Interviewer: How does a minibinder grip a surface where greasy side chains lie among arginines and exposed backbone? That is the problem posed by this RNA-binding protein from Pseudodesulfovibrio sp.

The target is: MPIPRIAISIRQPWAALVVLGLKDIENRTWKIPQRRIGWRVLIHAGKEIDANALSHARQPLNQAAADLATAKGIAPETYWRLARRWPQAFELGAIVGSVVLLGCTEGSISPWANQTPGIRHWRLVSALPLDKVRPCAGALGFFDPNKPPRFAERQGALV

The 85-residue starting binder is: MEEDLTKEEKKEIIKLLVRTQLDFLANGGNPYAEYYKLSPEASKKLEDLYEKLVKKYIEELENGEDVITPEIVKKIDEAYKEVMK

Designer: It has to cover the nonpolar patches while leaving polar groups with partners. Every structure and binding outcome here is a prediction from a modeled interface, not a measurement.

Interviewer: In the binder's first helix, Gln21 hydrogen-bonds to target Arg40. Tell me whether Q21F makes binding better or worse.

Designer: Far worse, by prediction, with no reliable pose. Phenylalanine adds bulk and cannot make that bond, and either could matter.

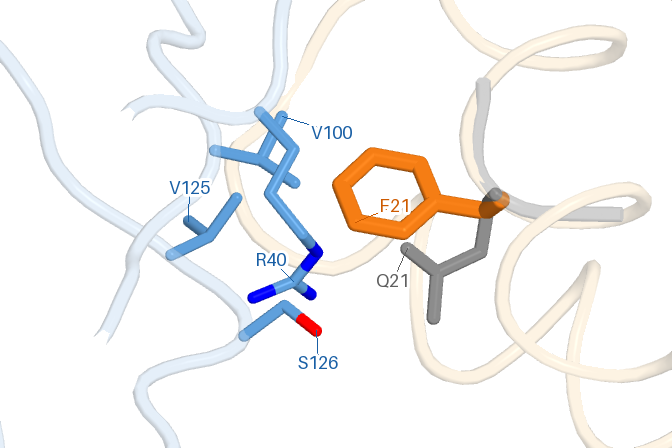
Q21F is overlaid on the earlier pose, with the old side chain gray, the new one orange, and target residues, including Arg40 and Val100, blue. Each close-up shows one of several predicted models, with close polar atoms joined by dashes; the text counts only contacts that most of the models share.

Interviewer: Val73, in the binder's third helix, rests against target Ser126. Does V73F leave affinity intact?

Designer: No, predicted affinity drops sharply. The binder's placement becomes uncertain, perhaps because the ring needs more room than valine.

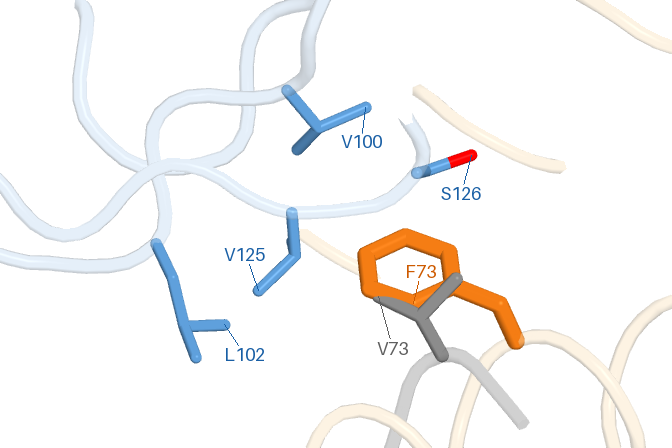
V73F is shown with target Val100, Leu102, Val125 and Ser126.

Interviewer: Back at binder Gln21, the partner of target Arg40, explain whether Q21R gains or loses affinity.

Designer: It loses heavily in the prediction and finds no convincing pose. A positive charge beside Arg40 would plausibly be repelled.

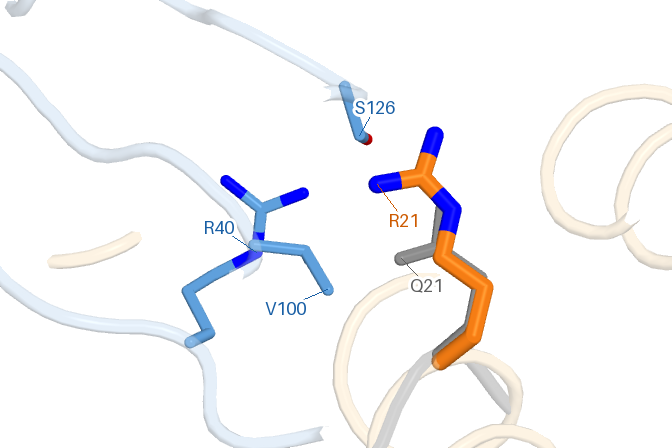
Q21R is overlaid near target Arg40, Val100 and Ser126.

Interviewer: The binder's loop residue Tyr32 lies against target Leu42, Leu130 and Arg134. Would Y32H bind better or worse?

Designer: Much worse, as modeled. Its contacts are unresolved, but the smaller, more polar ring probably covers those leucines poorly.

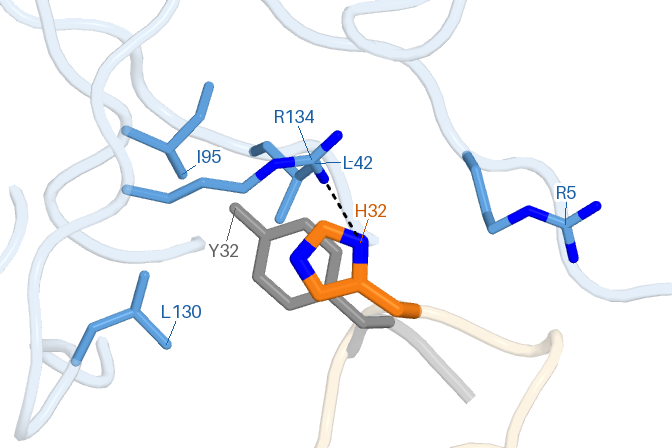
Y32H appears with target Leu42, Leu130 and Arg134.

Interviewer: In another binder loop, Ile68 touches target Leu102. What would you expect from I68T?

Designer: Expect far weaker binding. No dependable pose emerges; threonine likely offers the leucine too little nonpolar surface.

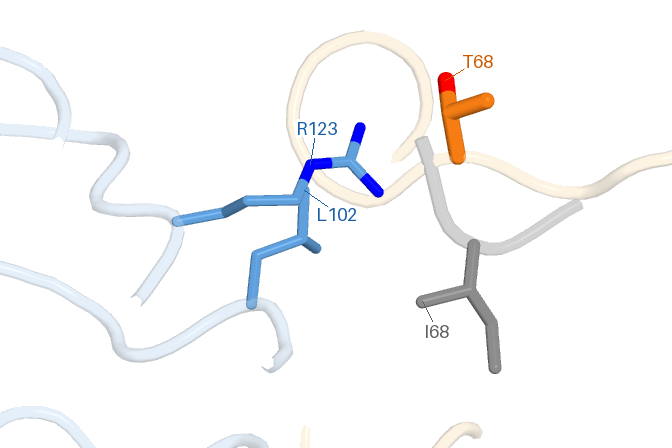
I68T is superimposed beside target Leu102 and Arg123.

Interviewer: Binder Pro31 sits in a loop against target Leu42, Ser98 and Leu130. Is binding better or worse with P31F?

Designer: Predicted binding is far worse, and the arrangement unclear. Proline may shape this loop while fitting where phenylalanine cannot.

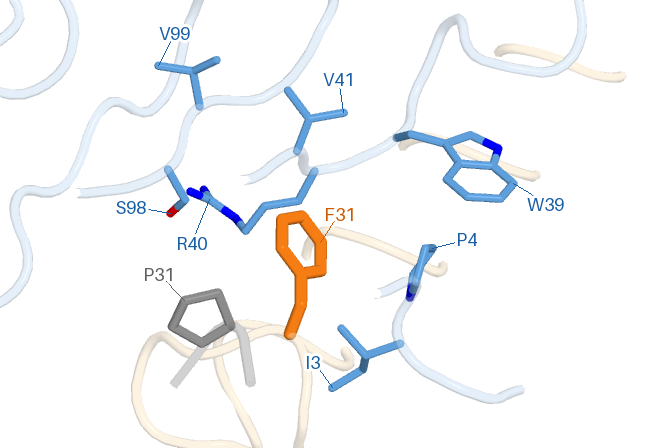
P31F is overlaid among target Ile3, Arg40 and Ser98.

Interviewer: E3T+Q21D changes binder Glu3, a loop residue salt-bridged to target Lys31, and Gln21, bonded to target Arg40. Does affinity hold?

Designer: No, computed affinity drops, without a trustworthy pose. Losing the salt bridge or shortening the reach toward Arg40 could each contribute.

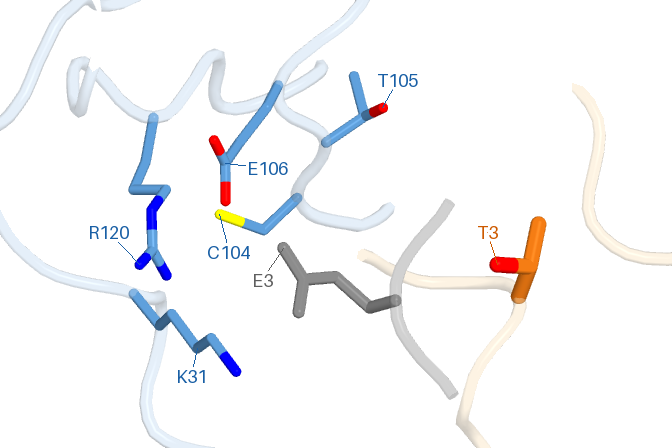
E3T is overlaid near target Lys31, Cys104 and Thr105.

Interviewer: Q21E+A33W replaces that same glutamine and the binder's loop residue Ala33, which grazes target Ile3. Does it gain or lose affinity?

Designer: It is predicted to lose a great deal, with no clear placement. A negative charge for Arg40 seems insufficient, though the bulky tryptophan could be responsible.

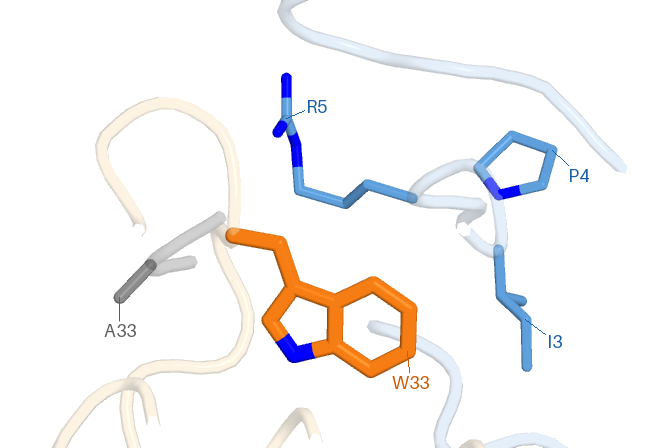
A33W is shown with target Ile3, Pro4 and Arg5.

Interviewer: Binder Glu2, in a loop, skims target Thr105. Thr20, in the first helix, bonds to the target's Gly38 backbone and touches Trp39 and Arg40. Would E2L+T20W bind better or worse?

Designer: Far worse in the model, which cannot place it reliably. Tryptophan may crowd the target backbone, but the two mutations aren't separated.

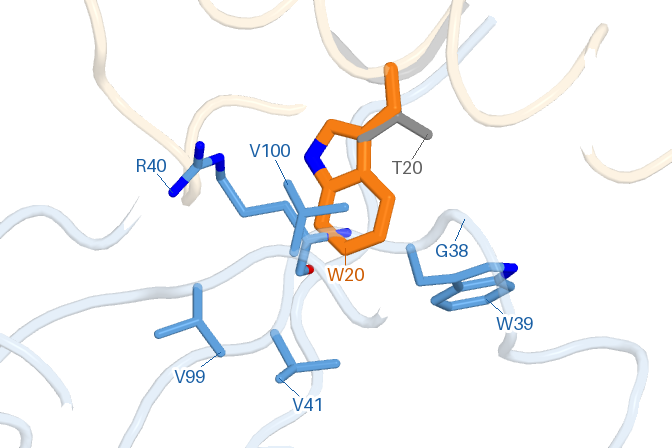
T20W is superimposed by target Gly38, Trp39 and Arg40.

Interviewer: So the working design is still the original. What would you expect from E3D+T20N, which alters the binder's partners for target Lys31 and Gly38?

Designer: Expect stronger binding; this becomes the working design. Binder Asp3 loses the salt bridge and only brushes target Cys104. Asn20 keeps the Gly38 backbone bond but gives up threonine's packing.

Elsewhere, binder Glu34 and Tyr36 gain backbone-to-backbone hydrogen bonds with target Ile3 and Met1, respectively, and binder Tyr35 settles against Met1. Gln21 loses its bond to target Arg40. The new pairing along the target's N-terminus may outweigh the losses, though neither mutation can take sole credit.

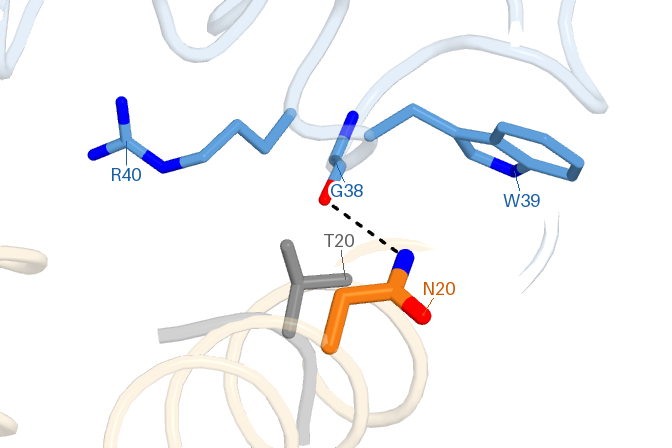
T20N appears with target Gly38, Trp39 and Arg40.

Interviewer: Binder Glu9, in the first helix, contacts target Gln34, while loop residue Tyr35 contacts target Met1 and Pro2. Tell me how E9I+Y35H compares with the new working design.

Designer: It is predicted to bind far worse, with no settled pose. Isoleucine may suit the glutamine poorly, or histidine may weaken the N-terminal packing.

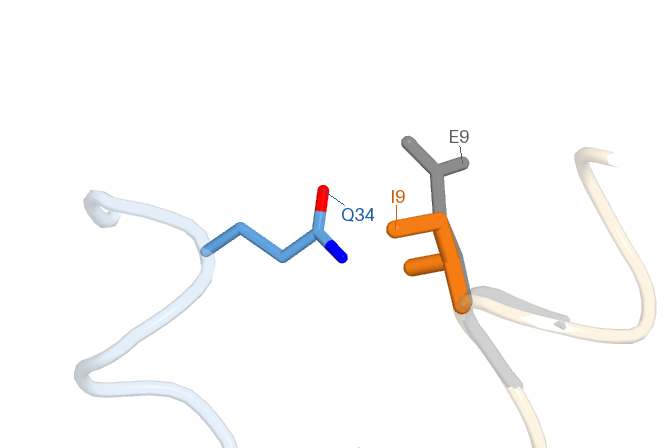
E9I is overlaid beside target Gln34.

Interviewer: The binder's loop residue Thr69 lightly touches target Leu102 and Arg123. Does T69W preserve affinity?

Designer: No, modeled affinity falls steeply, and the contacts are uncertain. A light touch may not mean there is room for tryptophan.

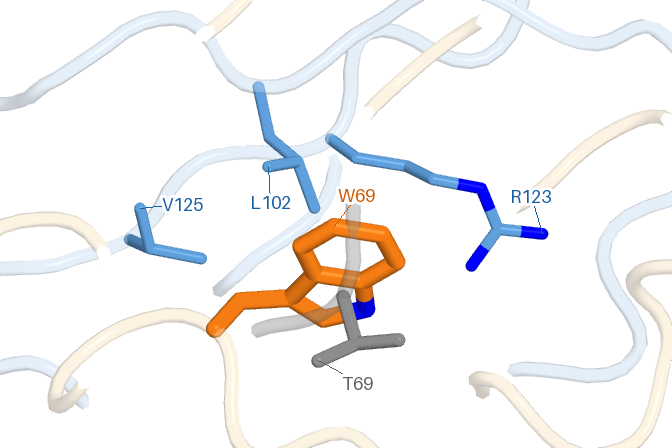
T69W is shown with target Leu102, Arg123 and Val125.

Interviewer: Binder Asn20 bonds to target Gly38, and loop residue Pro70 rests on target Leu102 and Val125. Explain whether N20Y+P70M gains or loses affinity.

Designer: It loses greatly, by prediction, and lacks a credible pose. Both rounds with an aromatic at position 20 suggest crowding, but each includes another mutation; here, removing proline might loosen its loop.

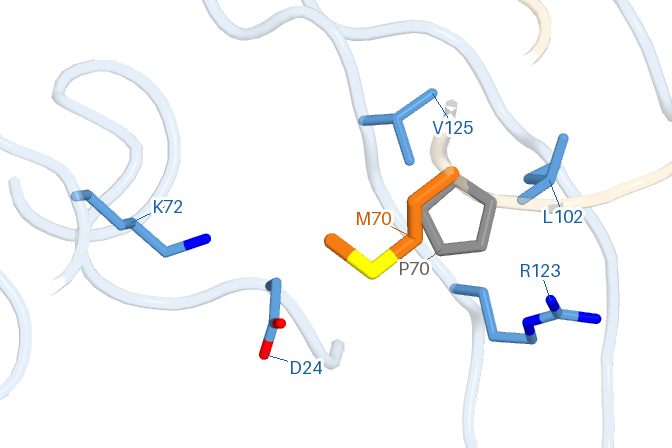
P70M is superimposed near target Leu102, Arg123 and Val125.

Interviewer: In the binder's opening loop, Glu2 and Asp3 just reach target Thr105 and Cys104. Would E2V+D3R bind better or worse?

Designer: Much worse, as computed, with placement unresolved. Such faint contacts don't explain it, though losing negative charge near an arginine-rich target might.

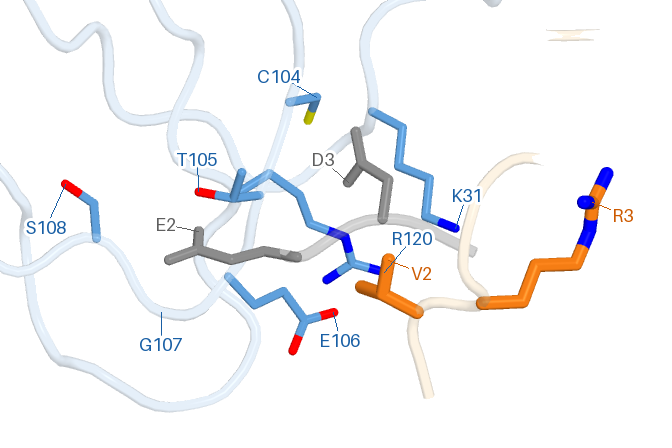
E2V+D3R is overlaid near target Lys31, Cys104, Thr105 and Arg120.

Interviewer: Leu16, in the binder's first helix, grazes target Arg35, Ile37 and Gly38. What would you expect from L16N?

Designer: Expect much stronger binding, so it joins the working design. Asn16 hydrogen-bonds to the backbone of target Arg35 and Ile37 and nestles against Gly38 and Trp39. Its amide probably satisfies backbone groups that leucine cannot.

Nearby, binder Asn20 trades its Gly38 bond for contact with target Trp39, and Gln21 regains its bond to target Arg40.

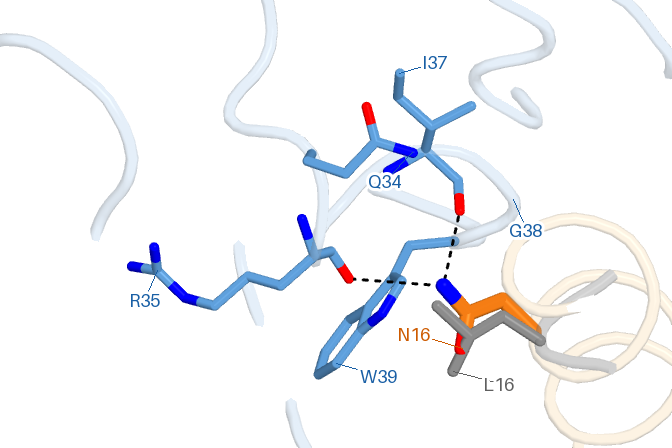
L16N appears with target Arg35, Ile37, Gly38 and Trp39.

Interviewer: The binder's loop residue Tyr36 pairs its backbone with target Met1 and lies against Met1 and Ile3. Is binding better or worse with Y36L?

Designer: Neither; predicted binding looks about equal, and Tyr36 stays. Leucine loses the Met1 packing but keeps the backbone bond and Ile3 contact, suggesting that the ring is dispensable.

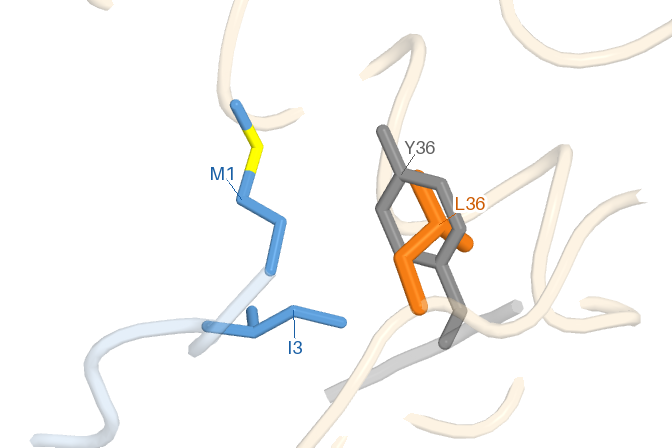
Y36L is shown with target Met1 and Ile3.

Interviewer: Which design comes out best overall?

Designer: The one carrying E3D+L16N+T20N, with a confidently modeled interface and far better predicted binding than the start: MEDDLTKEEKKEIIKNLVRNQLDFLANGGNPYAEYYKLSPEASKKLEDLYEKLVKKYIEELENGEDVITPEIVKKIDEAYKEVMK

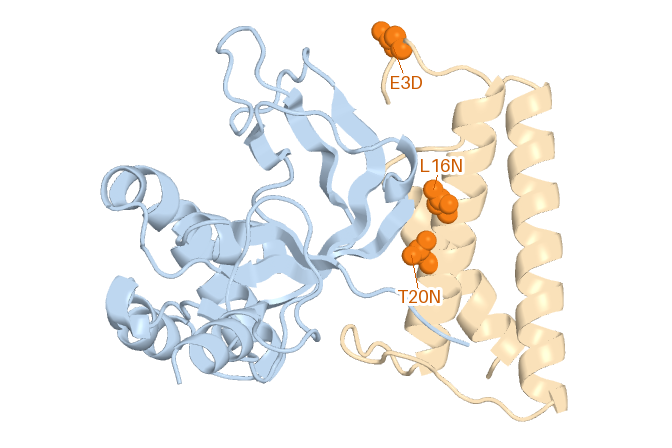
The whole complex shows the target in pale blue and the binder in pale orange, with the changed side chains as orange spheres.

Interviewer: What does this target want from a binder?

Designer: The predictions favor amides along the binder's first helix. The clearest case is Asn16, facing the target backbone at Arg35 and Ile37. Gln21 suits target Arg40, and Asn20 sits by target Trp39, although its benefit appears only together with Asp3. They also favor backbone pairing from binder positions 34 and 36 to the target's N-terminus, with either tyrosine or leucine at 36.

For packing, they favor keeping binder Pro31 and Tyr32 around target Leu130, and compact nonpolar Ile68, Pro70 and Val73 across target Val100, Leu102, Val125 and Ser126. They disfavor large aromatics at binder positions 21, 31, 69 and 73, and possibly 20, as well as arginine at 21, histidine at 32 and threonine at 68. More tentatively, they favor leaving positions 2 and 3 acidic.